User: The target is a TipAS antibiotic-recognition domain-containing protein from Eubacteriales, possibly just one domain of it: MGEDYWYTIVQLFLVFPMWIEEVDKKYGSGTSNFIGKALKAYLGDYEPKLDKLYKNLTADLSKNPLSKEAQEIISHIVDETQRQHEVLKVEVGENYWSYQADQYLSEPILIKTLDNKYGSGASKFIGEALKFYAKNNKNQL

The starting design is a 71-residue minibinder: SKYLKRLLKRIEELGKKFIEFLDAVVELVKAINAGDEKKIKKGEKKLIKAEKKSDKAYRKLVKVVNPDLIV

How does it sit?

Advisor: Every structure and binding outcome here comes from computation, not measurement. The binder's first helix lays Ile11, Leu14, Phe18 and Leu22 along a hydrophobic stretch of the target, including Ile9, Phe13, Phe16, Trp19 and Ile35. Its second helix faces target Tyr5 and Leu88, and its C-terminal loop reaches target Tyr54, Tyr104 and Lys117.

User: What does p.Val71Ser do to the binder?

Advisor: The mutant ranks level with the start, which remains the running best. Val71 packs against target Tyr7, Gln11 and Leu12, whereas serine only grazes Gln11 and Lys117. New contacts from binder Leu14 and Lys63 may compensate.

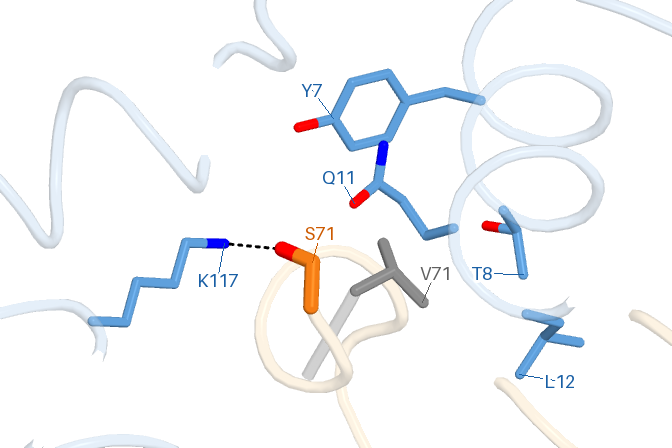
The p.Val71Ser site near target Tyr7, Gln11 and Leu12, with the old side chain gray, the new one orange and target residues blue. The close-ups each come from a single predicted structure, whose polar contacts are dashed; a bond that most other predictions lack is treated as absent in the text.

User: What about p.Gly15Trp, p.Phe21Met and p.Val62Phe together?

Advisor: There is no clear predicted change, so none is kept. Trp15 adds packing on target Phe13, Trp19 and Val23 and a hydrogen bond to Glu22. Met21 reaches beyond target Trp6 to Met1 and Tyr5, and Phe62 beyond Leu88 to Gln84 and His85. Some packing elsewhere is lost, and the extra bulk brings no net benefit.

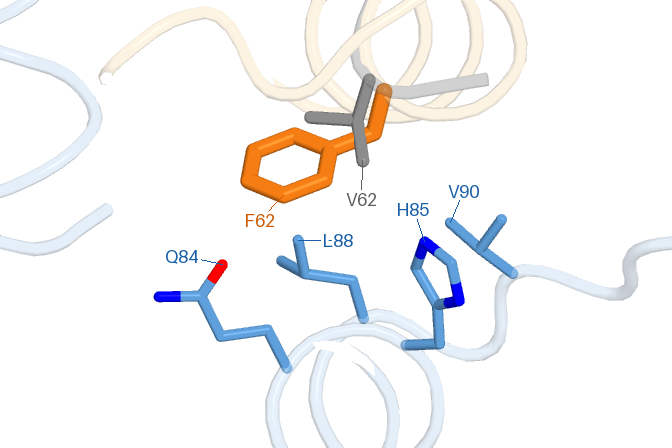
The p.Val62Phe site with target Gln84, His85, Leu88 and Val90.

User: And p.Glu51Lys, p.Pro67Leu and p.Leu69Phe?

Advisor: This mutant scores about the same and is set aside. Leu67 leaves target Thr8 and takes over Leu69's place against Tyr54, Tyr104 and Leu114, while Phe69 moves to Leu110 and Thr113. Position 51 trades target Met1 for Tyr5. The aromatic patch still holds a leucine, which may explain the tie.

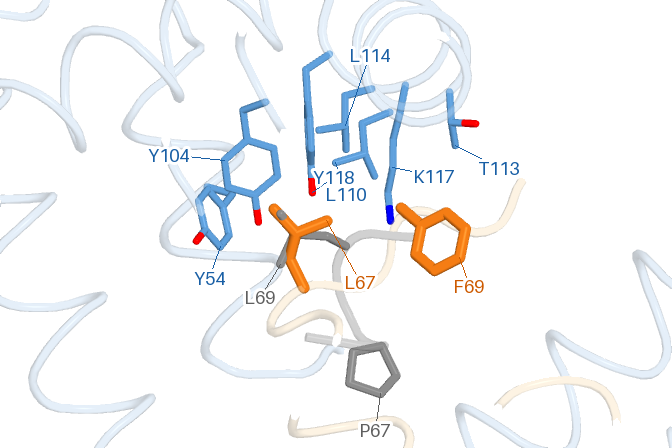
The p.Leu69Phe and p.Pro67Leu sites with target Tyr54, Tyr104, Leu110 and Leu114.

User: How do p.Leu22Tyr, p.Glu51Met and p.Asp68Tyr fare?

Advisor: The modelled interface deteriorates, so the start stays. Leu22 packs on target Val23 and Ile35, but the larger, more polar tyrosine finds no stable partner. Met51 still touches target Met1, and Tyr68 adds Tyr7 and Leu50. Lost packing at 22 is a plausible cause, though the mutations cannot be separated.

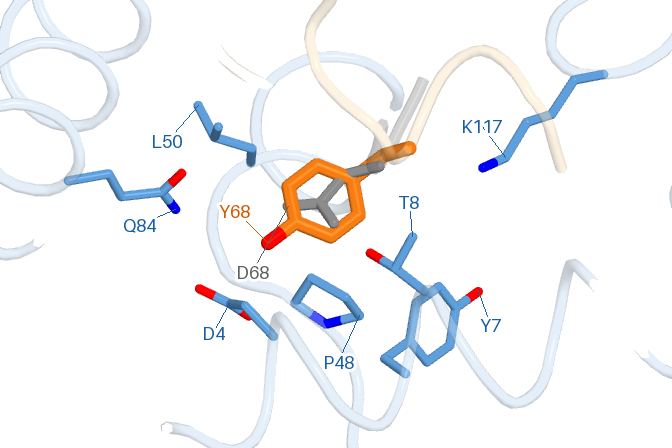
The p.Asp68Tyr site with target Asp4, Tyr7, Pro48 and Leu50.

User: What happens with p.Pro67Val?

Advisor: The ranking holds steady, and proline stays. Valine gives up the contact with target Thr8, while neighbouring binder Asn66 gains hydrogen bonds to target Tyr54 and Thr81, perhaps an even trade.

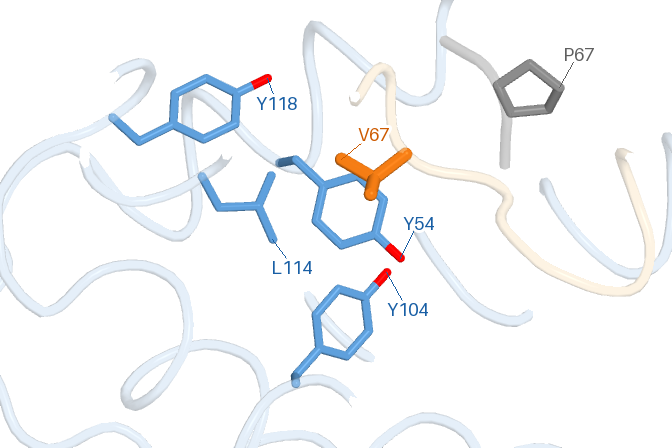
The p.Pro67Val site, with the old binder laid onto the new pose, beside target Tyr54, Tyr104 and Leu114.

User: And p.Asp68Val?

Advisor: It gives a predicted gain and becomes the running best. Asp68 sits close to target Asp4, another negative charge. Valine removes that pairing while keeping the packing on target Pro48 and the backbone hydrogen bond to Lys117. A compact, uncharged side chain probably suits this spot. Charge relief may not be everything, since earlier mutants also lose the pairing without ranking higher.

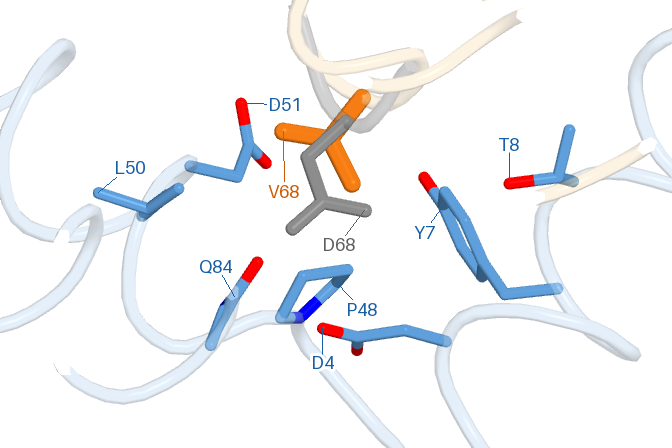
The p.Asp68Val site with target Asp4, Pro48, Leu50 and Asp51.

User: On that background, what does p.Asp55Ser do?

Advisor: It ties with the running best and is not kept. Asp55, in the second helix, has no lasting target contact. Serine touches target Met1, apparently too little to matter alone.

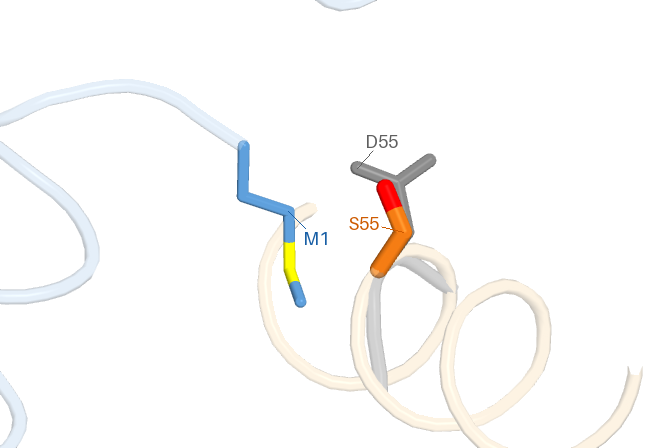
The p.Asp55Ser site with target Met1.

User: What about p.Tyr3Phe?

Advisor: The mutant ranks neither higher nor lower, so it is left out. Without its hydroxyl, the ring still lies on target Gln103, Glu107 and Leu110, and exchanges Tyr99 for Ile109. The hydroxyl seems dispensable.

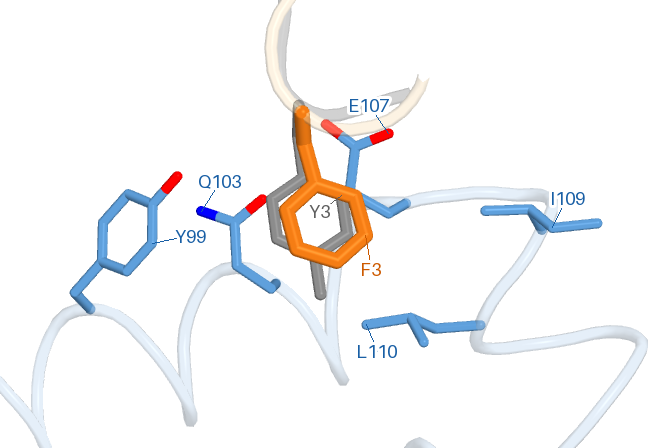
The p.Tyr3Phe site with target Tyr99, Gln103, Glu107, Ile109 and Leu110.

User: Suppose p.Tyr3Phe, p.Ser54Leu and p.Asp55Ser come together?

Advisor: The modelled interface improves, and all three join Val68 in the running best. In this background Ser54 only brushes target Met1 and Tyr5, whereas leucine packs against Tyr5, Trp6 and Ile9. Ser55 touches target Met1 and Tyr5, with a backbone hydrogen bond to the latter, and Phe3 loses Tyr99. The other two are neutral singly, which hints at leucine covering hydrophobic surface. It is never tried alone, however, so the gain belongs to the combination.

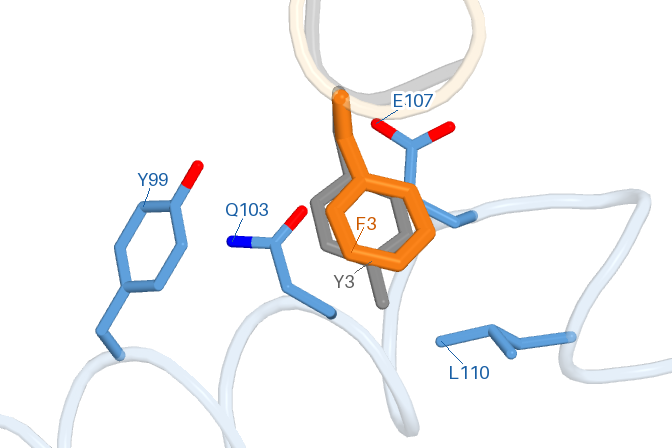
The p.Tyr3Phe site with target Tyr99, Gln103, Glu107 and Leu110.

User: How does p.Leu8Phe compare with that design?

Advisor: It scores much the same, and leucine stays. Leu8 makes no consistent target contact, and phenylalanine only skims target Ile109, suggesting a position at the interface's edge.

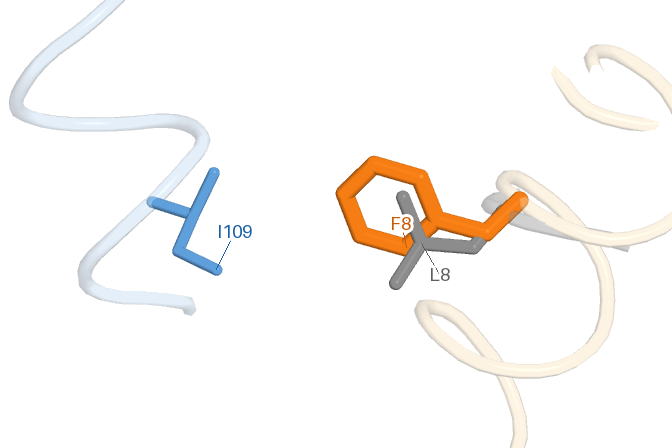
The p.Leu8Phe site with target Ile109.

User: And p.Phe3Tyr, p.Arg59Val and p.Val65Arg?

Advisor: Neither a gain nor a loss is predicted, so the running best stands. Tyr3 adds target Ile109. Val59 keeps target Leu88 but loses the longer arginine's reach to Met1 and Val90. Arg65 hydrogen-bonds to target Thr8, while binder Val64 loses its backbone bond to target Gln100. These shifts may cancel.

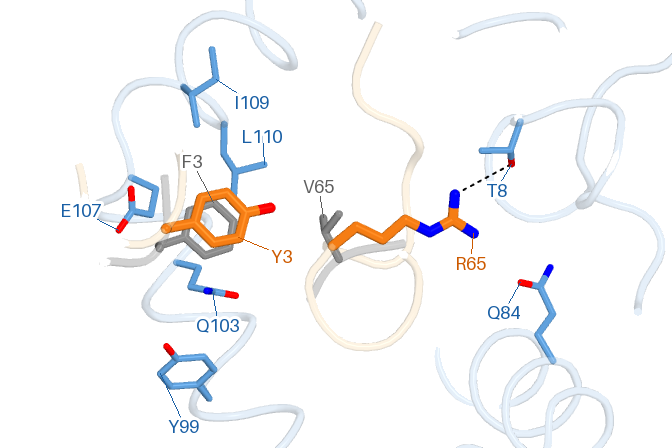
The p.Phe3Tyr and p.Val65Arg sites with target Thr8, Gln103, Glu107 and Leu110.

User: What does p.Ile70Pro do?

Advisor: It brings a large predicted loss and is rejected. Ile70 only lightly touches target Leu110 and Thr113, and proline actually packs on Thr113 and Leu114. But binder Pro67 loses target Thr8, and Val68 loses Pro48 and Asp51. Proline restricts the backbone and lacks an amide hydrogen, so it may force the loop into a less suitable shape.

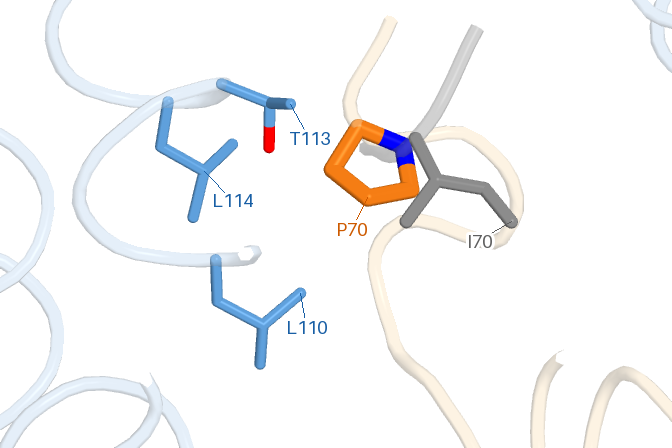
The p.Ile70Pro site with target Leu110, Thr113 and Leu114.

User: What about p.Val71Gln?

Advisor: This one scores below the running best and is dropped. Glutamine keeps target Gln11 but loses Tyr7 and Leu12, and binder Val68 leaves target Asp4. Serine sheds that packing too without penalty, in an earlier background, so lost contacts do not fully explain it. A longer polar side chain may be harder to accommodate.

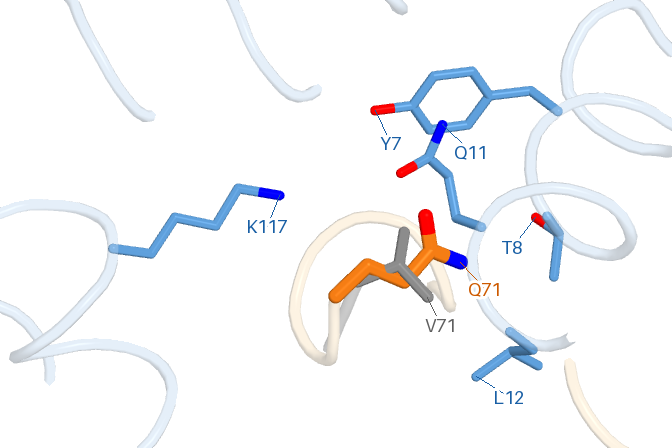
The p.Val71Gln site with target Tyr7, Gln11 and Leu12.

User: How about p.Leu8Phe, p.Leu14Ala and p.Ile40Thr?

Advisor: The mutant ranks alongside the running best, and none is adopted. Phe8 packs on target Ile109, Ala14 still touches target Trp19 as leucine does, and position 40 stays off the interface. In this combination, a small nonpolar residue seems enough at 14.

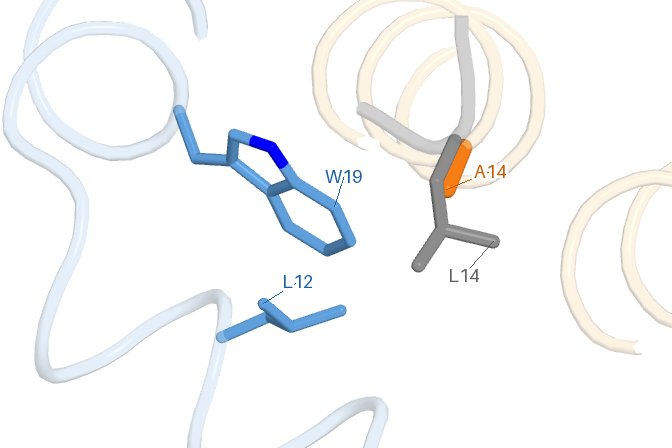
The p.Leu14Ala site with target Leu12 and Trp19.

User: And p.Phe18Trp?

Advisor: The modelled interface is no better or worse, so phenylalanine remains. Tryptophan keeps target Ile9, Phe13 and Trp19 and also reaches Leu39. The site appears to accept either ring.

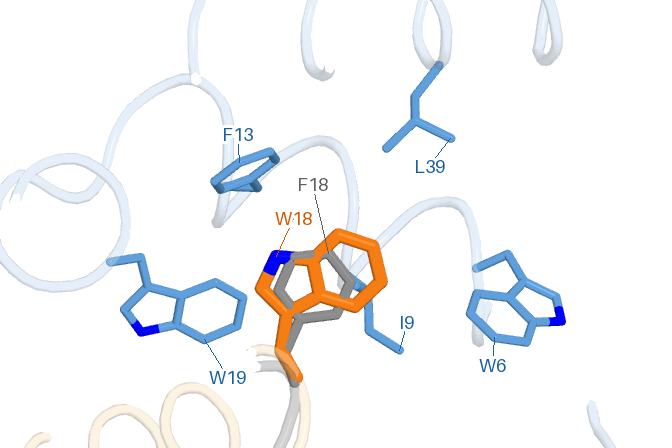
The p.Phe18Trp site with target Ile9, Phe13, Trp19 and Leu39.

User: What happens with p.Leu14Glu?

Advisor: It ranks lower and is discarded. Glutamate touches target Ile9 instead of Trp19, and binder Phe18 loses Trp19 too. Since alanine is tolerated, the likely problem is a charge placed against hydrophobic surface.

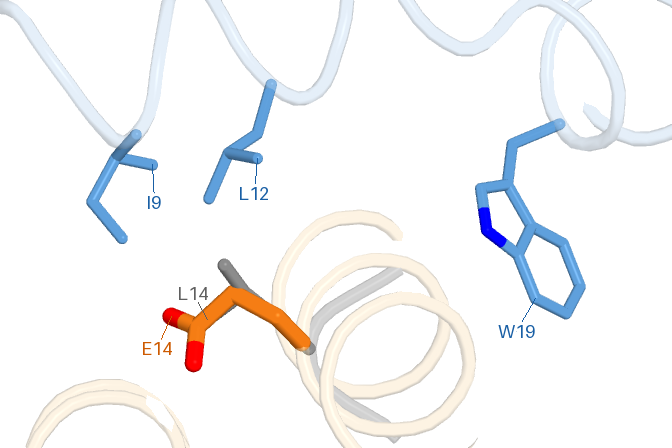
The p.Leu14Glu site with target Ile9, Leu12 and Trp19.

User: Which design is best overall?

Advisor: The one carrying p.Tyr3Phe, p.Ser54Leu, p.Asp55Ser and p.Asp68Val. It ranks far above the start, with a confidently predicted interface: SKFLKRLLKRIEELGKKFIEFLDAVVELVKAINAGDEKKIKKGEKKLIKAEKKLSKAYRKLVKVVNPVLIV

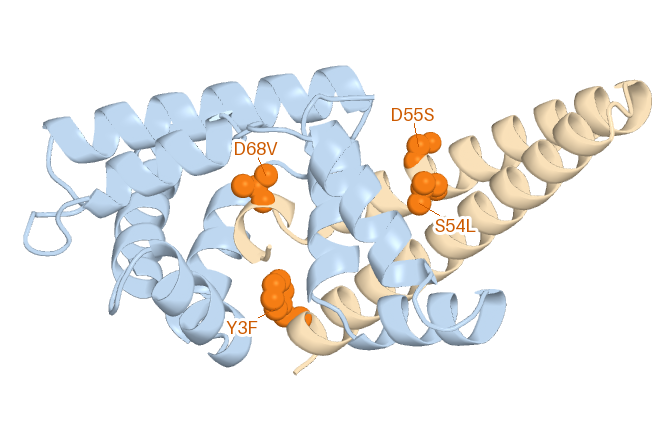
The final complex, with the target pale blue, the binder pale orange and side chains that differ from the start as orange spheres.

User: So what does this target want from a binder?

Advisor: The predictions favor a largely nonpolar first helix: a small or aliphatic residue at 14 and an aromatic at 18 against target Trp19, with leucine at 22 against target Ile35. Either phenylalanine or tyrosine serves at 3. Binder Asp23 keeps its salt bridge to target Lys26 throughout, though it is never mutated.

On the second helix, they favor Leu54 with Ser55 over the target's Tyr5, Trp6 and Ile9 patch, beside binder Tyr58. In the loop, they favor compact, uncharged valine at 68, a leucine against target Tyr54, Tyr104 and Leu114, and a small residue such as valine at 71.

They disfavor proline at 70 most strongly, along with glutamate at 14, aspartate at 68, glutamine at 71 and possibly tyrosine at 22. Larger side chains that simply touch more of the target bring no predicted gain.